Target, hydroxymethylglutaryl-CoA lyase YngG: MPYPKKVTIKEVGPRDGLQNEPVWIATEDKITWINQLSRTGLSYIEITSFVHPKWIPALRDAIDVAKGIDREKGVTYAALVPNQRGLENALEGGINEACVFMSASETHNRKNINKSTSESLHILKQVNNDAQKANLTTRAYLSTVFGCPYEKDVPIEQVIRLSEALFEFGISELSLGDTIGAANPAQVETVLEALLARFPANQIALHFHDTRGTALANMVTALQMGITVFDGSAGGLGGCPYAPGSSGNAATEDIVYMLEQMDIKTNVKLEKLLSAAKWIEEKMGKPLPSRNLQVFKSS

Starting minibinder: SEARREAQEAFDELWAVINDNGVDDADLLYAIFELREMYEQVAGLDDDGSSLITPEEADRTYQYIIDNLEFLLAILRAELQ

The predicted pose of the binder on its target:
Amino acid sequence: MPYPKKVTIKEVGPRDGLQNEPVWIATEDKITWINQLSRTGLSYIEITSFVHPKWIPALRDAIDVAKGIDREKGVTYAALVPNQRGLENALEGGINEACVFMSASETHNRKNINKSTSESLHILKQVNNDAQKANLTTRAYLSTVFGCPYEKDVPIEQVIRLSEALFEFGISELSLGDTIGAANPAQVETVLEALLARFPANQIALHFHDTRGTALANMVTALQMGITVFDGSAGGLGGCPYAPGSSGNAATEDIVYMLEQMDIKTNVKLEKLLSAAKWIEEKMGKPLPSRNLQVFKSS
Amino acid sequence: SEARREAQEAFDELWAVINDNGVDDADLLYAIFELREMYEQVAGLDDDGSSLITPEEADRTYQYIIDNLEFLLAILRAELQ
């Protein structure tokens, strides 16, 4: 089965990767890092979250970051937007795409968002409608698609129902999440067979966690099925904060290396990406889980 | 471990205050969501007996979660007065 010729990697390190890190990264350093990432050939960077700063102090500088970065032509700059206040801030910051989220698992959604999935759909529809009126595109994260710590297997019919509703709202892209890092290639095939029977592949992205070391294997299966968009986090940021060998997000440079060695184009200059990953690793003060970063650092 | 149990108790206390007062703040709920996902990740590795996380690293992560939940609760209680 032929692989796609080109893949888009959507960089989430500055938002998803940084938000749970206990080490404060100075605003100017965040800006510097995002500017480095913008020059790597990445076409999409999720730069921050517009959650009220009293609740998430690590991203309290969201508007300063959004206003301070150098905007590279051809790069989409996105942010997490949970509500109307966040949308107003995203517009002020010049964001191109608003990211919204919910869980596919009813139990997980109730325990983590305090809403049924139907209630979450209603809220996300309103944010999406307001974003569209303001000429922002929207991207929805759907977590727990490949497993839930409470329900274990999430029924595929639930994933289909939620996906249909989200696309009906007019979202531009749906990112399917392996929240607990438990997905395997056989499961990925089963889920994607069901979804691709109904939805175009160019509107589906995968957000694999590498917690158990399966993210790249899962991506290969998705590639063989026609998926061309994957989320990555430079350096592998977003793991457990005190477990430096534990990985959450798949490392962007590990994805790029694999794809380029398979003659799949990413437009990302790996050496520039590795330099940016090394730079943020130094600011974090701890080793990051990216395999290619560790290779790059050794003679 | 004791830190793991204490983290779950901290979640339970925060949710009790939220539910008792009818709090529906999307920003707060997102902050709690992130801490819960961190808890689910570390607890999953802990349950598996994984060499990817030591008991000491797991307990430091649980303590970080506790500290942040206590931070959220303190703010919430101040706003409810």
């Amino acid at each position: 089965m032929p692989y796609p010729k080109k893949v888009t990697i959507k960089e989430v390190g500055p938002r998803d990767g940084l938000q749970n890190e206990p080490v404060w990264i100075a605003t100017e350093d965040k800006i510097t890092w995002i500017n480095q990432l913008s020059r790597t050939g990445l076409s999409y960077i999720e730069i921050t979250s517009f959650v009220h700063p009293k609740w998430i102090p690590a991203l309290r500088d969201a508007i300063d970051v959004a206003k301070g970065i150098d905007r590279e032509k051809g790069v989409t700059y996105a942010a997490l937007v949970p509500n109307q206040r966040g949308l107003e801030n995203a517009l002020e910051g010049g964001i191109n795409e608003a990211c919204v989220f919910m869980s596919a698992s009813e139990t997980h959604n109730r325990k983590n968002i305090n809403k049924s999935t139907s209630e979450s759909l209603h809220i996300l529809k309103q944010v999406n409608n307001d974003a569209q009126k303001a000429n922002l595109t929207t991207r929805a994260y759907l977590s727990t698609v490949f497993g839930c710590p409470y329900e274990k297997d999430v029924p595929i019919e639930q994933v289909i129902r939620l996906s249909e509703a989200l696309f009906e709202f007019g979202i531009s892209e749906l990112s399917l999440g392996d929240t607990i890092g438990a997905a395997n290639p056989a499961q990925v095939e089963t889920v994607l067979e069901a979804l691709l029977a109904r939805f175009p592949a160019n509107q589906i992205a995968l957000h694999f966690h590498d917690t158990r070391g399966t993210a790249l294997a899962n991506m290969v299966t998705a590639l063989q099925m026609g998926i061309t968009v994957f989320d990555g986090s430079a350096g592998g940021l977003g793991g457990c904060p005190y477990a430096p060998g534990s990985s959450g997000n798949a490392a962007t440079e590990d994805i790029v290396y694999m794809l380029e060695q398979m003659d799949i184009k990413t437009n990302v200059k790996l050496e520039k990406l590795l330099s940016a990953a090394k730079w943020i690793e130094e600011k974090m003060g701890k080793p990051l889980p990216s395999r290619n970063l560790q290779v790059f650092k050794s003679s | 471990s004791e830190a793991r149990r204490e983290a779950q108790e901290a979640f339970d206390e925060l949710w009790a205050v939220i539910n008792d007062n009818g709090v529906d703040d999307a920003d707060l709920l997102y902050a709690i969501f992130e801490l819960r996902e961190m808890y689910e990740q570390v607890a999953g590795l802990d349950d598996d007996g994984s060499s990817l996380i030591t008991p000491e690293e797991a307990d430091r992560t649980y303590q970080y979660i506790i500290d942040n939940l206590e931070f959220l609760l303190a703010i919430l209680r101040a706003e409810l007065q």

Every structure and outcome here is a computed prediction, and nothing has been measured.

## Variant 1: E57→S and F71→D

Binder E57 rests against target Y242 and A243, and binder F71 against target P57. What happens to binding with E57→S and F71→D?

Predicted binding stays put, so the start remains the working design. S57 hydrogen-bonds to the backbone of target Y242, while D71 finds no lasting partner. The gain may offset the losses, or both positions may matter little.

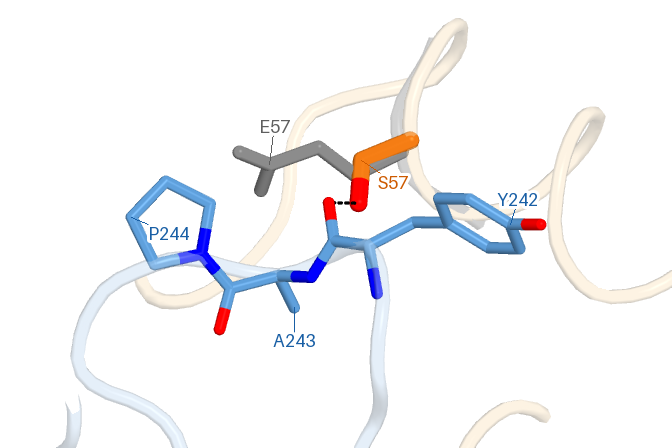
E57→S beside target Y242, A243 and P244, with the old side chain gray, the new one orange and the target's residues blue. Throughout, dashed lines are the polar contacts of just the one model drawn; the description keeps to bonds found in a majority of the models.

## Variant 2: W15→M and F33→W

Binder W15 touches target N114, and F33, on the binder's second helix, meets target F101, N112 and I113. Are W15→M and F33→W likely to harm binding?

No, they are predicted to help, and both enter the working design. M15 still touches N114, while W33 adds target H108 and S143. The larger ring may fill this site better, though the comparison cannot separate the two changes.

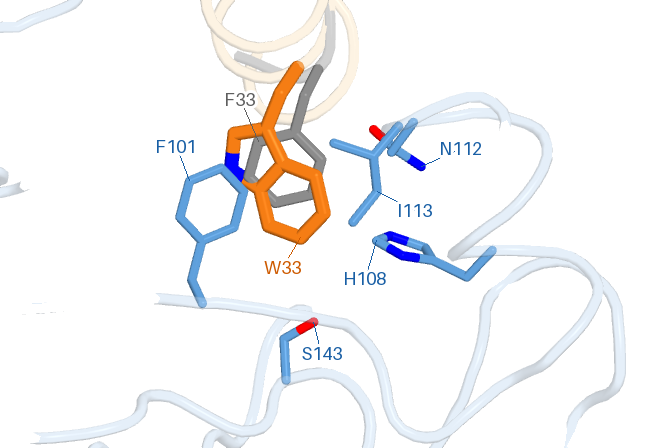
F33→W among target F101, H108, N112, I113 and S143.

## Variant 3: D25→K and E37→S

Binder loop residue D25 hydrogen-bonds to target W55, and binder E37 grazes target N112 and T179. Which binds more strongly, the working design or a variant with D25→K and E37→S?

The working design is predicted to, and it stays. K25 only brushes W55, and S37 has no stable contact. The lost hydrogen bond is a plausible cause, but either change could contribute.

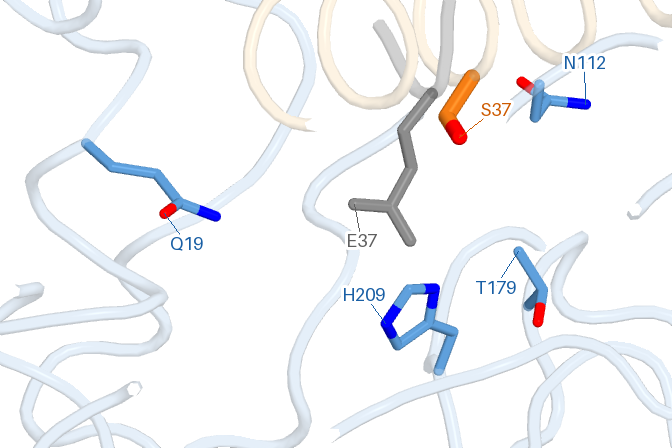
E37→S near target Q19, N112, T179 and H209.

## Variant 4: W33→F and E57→Q

Binder W33 nestles among target F101, H108, N112, I113 and S143, while binder E57 meets target Y242 and A243. Do W33→F and E57→Q strengthen the binder's hold?

No, modelled binding stays roughly where it was, and neither is kept. Q57 preserves both contacts, whereas F33 retains only F101 and N112. The contacts do not explain why this loss costs so little.

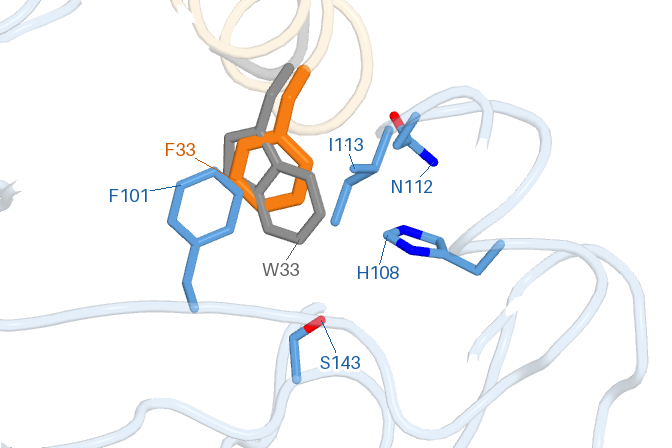
W33→F among target F101, H108, N112, I113 and S143.

## Variant 5: W33→V and E79→D

Binder W33 occupies the site around target F101, and binder E79 touches target W55 and forms a salt bridge with target K54. What do W33→V and E79→D do to binding?

Computed binding holds steady, and the working design stands. V33 still reaches F101 and N112, and D79 keeps the salt bridge, probably because the negative charge survives. In this combination, a small side chain at 33 seems tolerable.

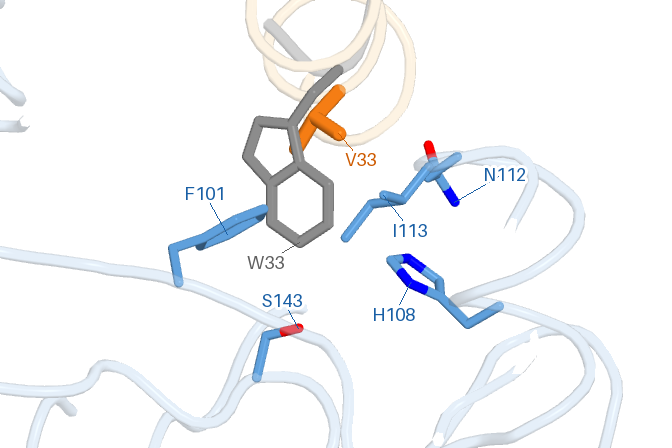
W33→V with target F101, H108, N112, I113 and S143.

## Variant 6: L28→S

L28, on the binder's second helix, lies against target W55. Is L28→S likely to be harmful?

Yes, it is predicted to weaken binding, so leucine stays. S28 still touches W55, but a small polar side chain probably covers the ring less well. Binder Y30 and A31 also lose contact with target I56.

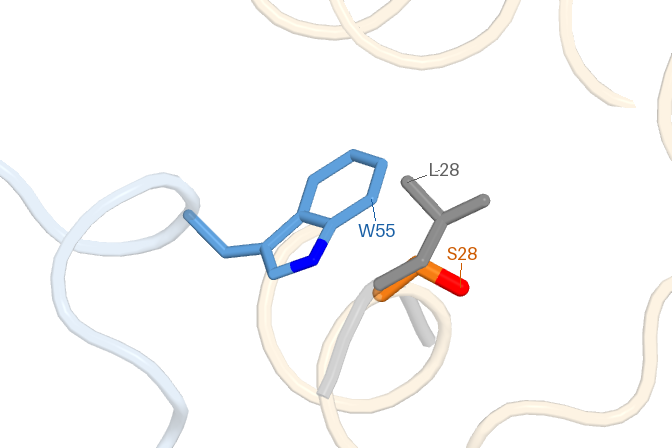
L28→S beside target W55.

## Variant 7: D48→N and L76→R

Binder D48 forms a salt bridge with target R212, and binder L76 leans on target W55. How does a variant with D48→N and L76→R rank against the working design?

The working design has the stronger predicted binding and is retained. Neutral N48 scarcely reaches R212, while R76 still meets W55. Losing the charge pair, putting a charge into a hydrophobic contact, or both could be responsible.

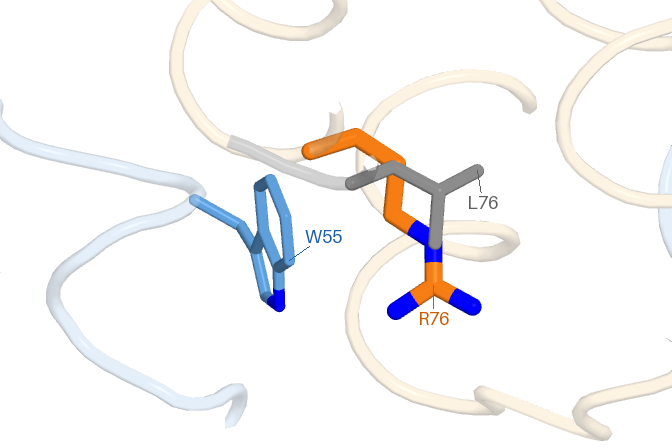
L76→R beside target W55.

## Variant 8: T61→I and I75→T

On the binder's third helix, T61 touches target P241 and I75 touches target W55. Do T61→I and I75→T tighten the hold?

No, predicted binding is about the same, and neither is adopted. I61 contacts target C240 and Y242 instead, and T75 stays on W55. The pair seems to trade contacts for others of similar worth.

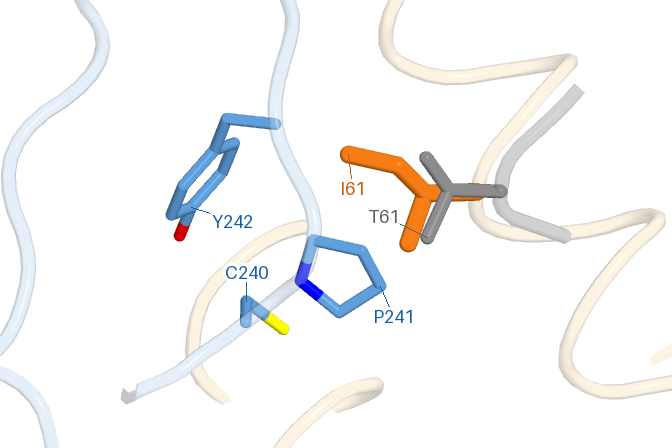
T61→I near target C240, P241 and Y242.

## Variant 9: Y30→W and L76→S

Binder Y30 hydrogen-bonds to target Q19 and sits among target V51, I56, L80 and F101. Binder L76 touches target W55. What happens with Y30→W and L76→S?

Predicted binding falls sharply, and both are discarded. W30 lacks the Q19 bond and the I56 contact, and S76 hardly meets W55. Tryptophan may fit the tyrosine's pocket poorly, while serine probably leaves W55 less covered.

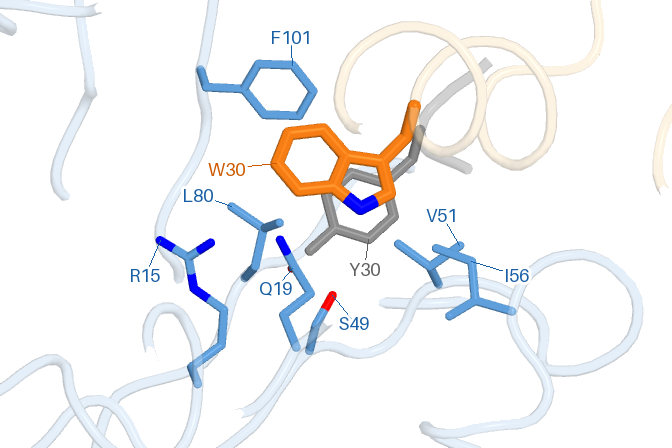
Y30→W among target Q19, V51, I56, L80 and F101.

## Variant 10: M15→W

M15, on the binder's first helix, touches target N114. Is M15→W likely to hurt binding?

No, it is predicted to help, and it joins the working design. W15 spans target N112, I113 and N114, suggesting that a broad ring covers this stretch better. The design now differs from the start only by F33→W, so the net gain belongs to that change.

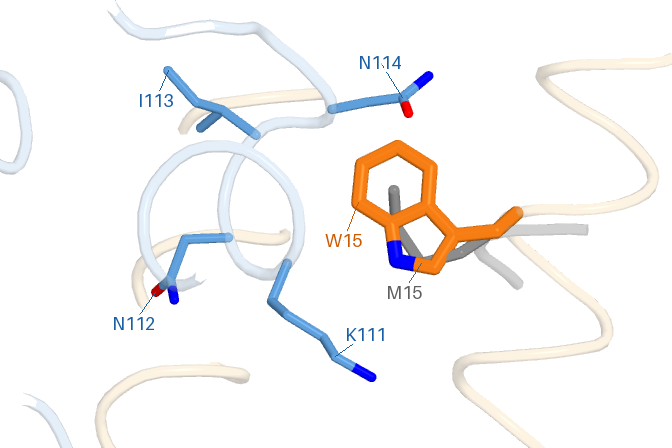
M15→W alongside target K111, N112, I113 and N114.

## Variant 11: E34→S

Binder E34 lies against target Q19 and hydrogen-bonds to it. Which binds more strongly, the E34→S variant or the working design?

The prediction favors the working design, so glutamate stays. S34 hydrogen-bonds to target N20 instead, which apparently does not make up for the longer, acidic side chain that reaches Q19.

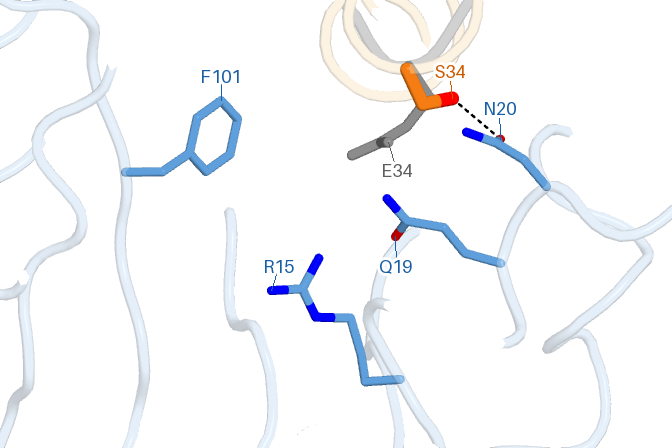
E34→S near target R15, Q19, N20 and F101.

## Variant 12: I32→Y and Q41→S

Binder I32 just brushes target N112, and binder Q41 rests on target C240. Do I32→Y and Q41→S strengthen binding?

No, computed binding weakens, and neither is kept. Y32 makes fuller contact with N112, but S41 loses C240 and only grazes target T211. Serine may be too short, or the bulky tyrosine may disturb its neighbors, as binder W15 loses target I113.

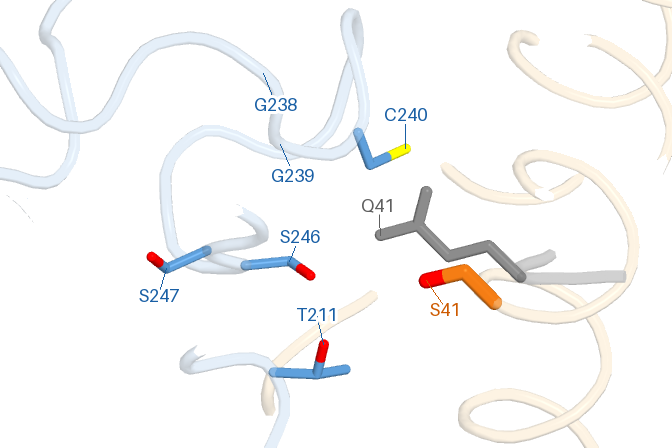
Q41→S near target T211, C240, S246 and S247.

## Variant 13: D27→T and Y30→N

Binder D27 touches target V51 and H52, hydrogen-bonds to target N83 and the H52 backbone, and forms a salt bridge with target R85. Binder Y30 here meets target V51, P82 and F101. What follows from D27→T and Y30→N?

Predicted binding drops steeply, and the pair is rejected. The binder can no longer be placed reliably, so its new contacts are unknown. Removing a polar network and an aromatic ring together probably costs a key anchor, though each change's share is unclear.

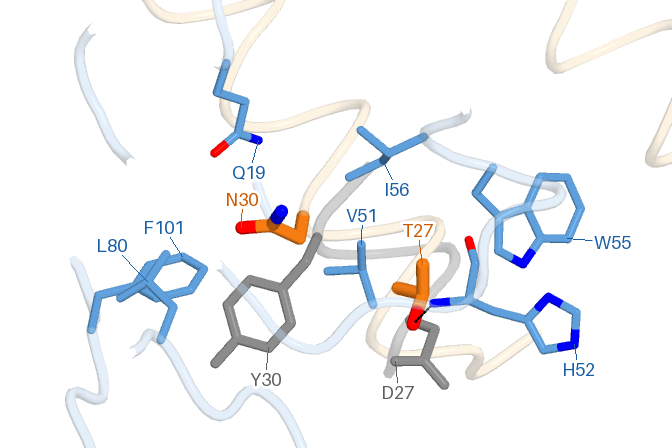
D27→T and Y30→N with target Q19, V51, H52, W55, I56, L80 and F101.

## Variant 14: D46→E and I75→T

Binder D46 has no lasting contact with the target, and binder I75 touches target W55. Are D46→E and I75→T likely to be harmful?

No, they are predicted to be beneficial, and both enter the working design. E46 still lacks a stable partner, T75 stays on W55, and binder F71 now reaches that ring too. These contacts do not clearly explain the gain, and neither change can claim it alone.

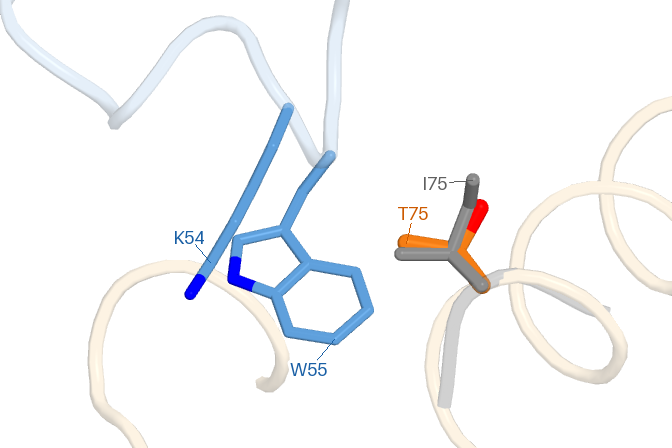
I75→T beside target K54 and W55.

## Variant 15: W33→L

Binder W33 now contacts target F101, M102, S103, H108, N112 and I113. How does W33→L rank against the working design?

The working design is expected to bind more strongly, so tryptophan stays. L33 reaches only F101 and N112, and binder W15 loses I113. Since valine is tolerated alongside binder M15 and D79, the value of a large ring here may depend on the rest of the binder.

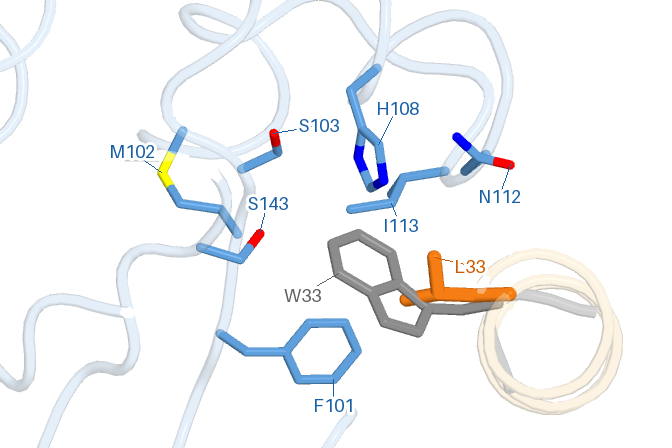
W33→L among target F101, M102, S103, H108, N112 and I113.

## Variant 16: W33→F and T75→V

Binder W33 bridges the target strand carrying F101 and the helix carrying H108, while binder T75 touches target W55. Do W33→F and T75→V improve the hold?

No, modelled binding gets weaker, and both are dropped. F33 gives up target M102, S103 and H108, while V75 stays on W55. The smaller ring may cost more now that binder W15 is present, but losing threonine's hydroxyl could also matter.

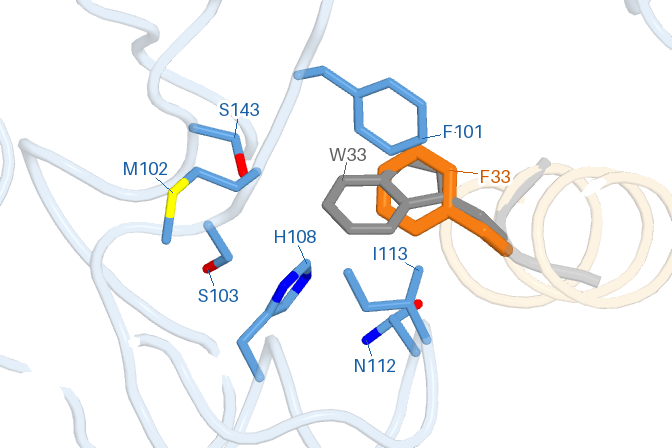
W33→F with target F101, M102, S103, H108, N112 and I113.

## Variant 17: L29→M

Binder L29 lies against target I113. What happens to binding with L29→M?

Predicted binding stays put, and the working design keeps leucine. M29 touches the same residue, suggesting that either hydrophobic side chain serves.

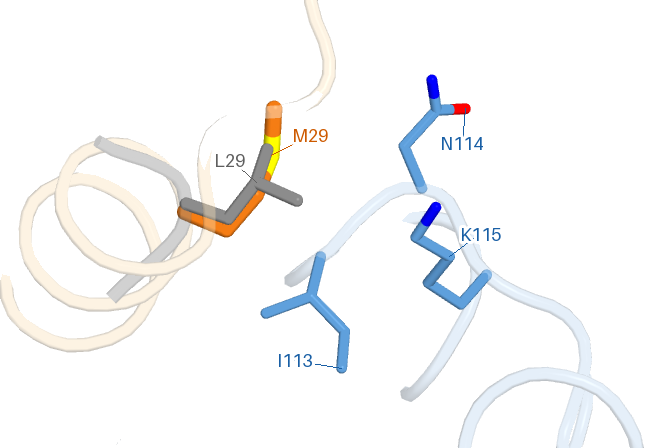
L29→M near target I113, N114 and K115.

## What this target wants

The best design overall carries F33→W, D46→E and I75→T, and is predicted to bind far better than the start.

Final design: SEARREAQEAFDELWAVINDNGVDDADLLYAIWELREMYEQVAGLEDDGSSLITPEEADRTYQYIIDNLEFLLATLRAELQ

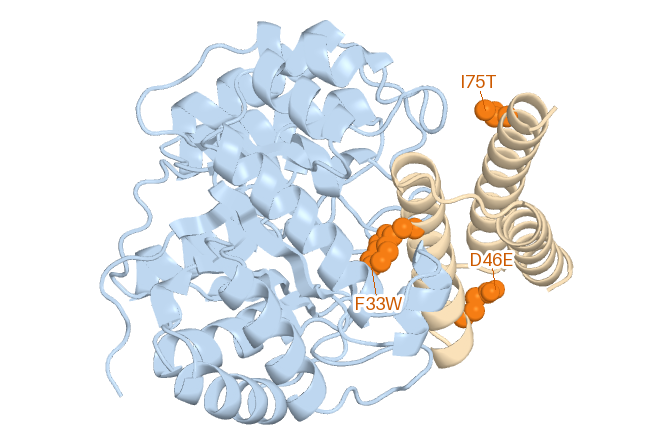
The whole final complex, with the target pale blue, the binder pale orange and the side chains that differ from the start as orange spheres.

The predictions favor an interface built around the binder's second helix. Single changes support tryptophan at 33 between target F101 and H108, hydrophobic leucine at 28 against target W55, and glutamate at 34 reaching target Q19. On the first helix, they support tryptophan at 15 across target N112 to N114.

Paired changes give less direct support to aspartate at 27 facing target R85 and tyrosine at 30 in the pocket by target V51, although the largest predicted losses involve these positions. They also favor keeping binder D25, Q41, D48 and L76, and taking E46 with T75. Binder positions 29, 57, 61, 71 and 79 tolerate the replacements tried, in the combinations tested.

The predictions argue against shortening side chains that reach polar partners, removing the acids that face target arginines, swapping binder Y30 for a much larger or smaller residue, and placing serine or a positive charge against target W55.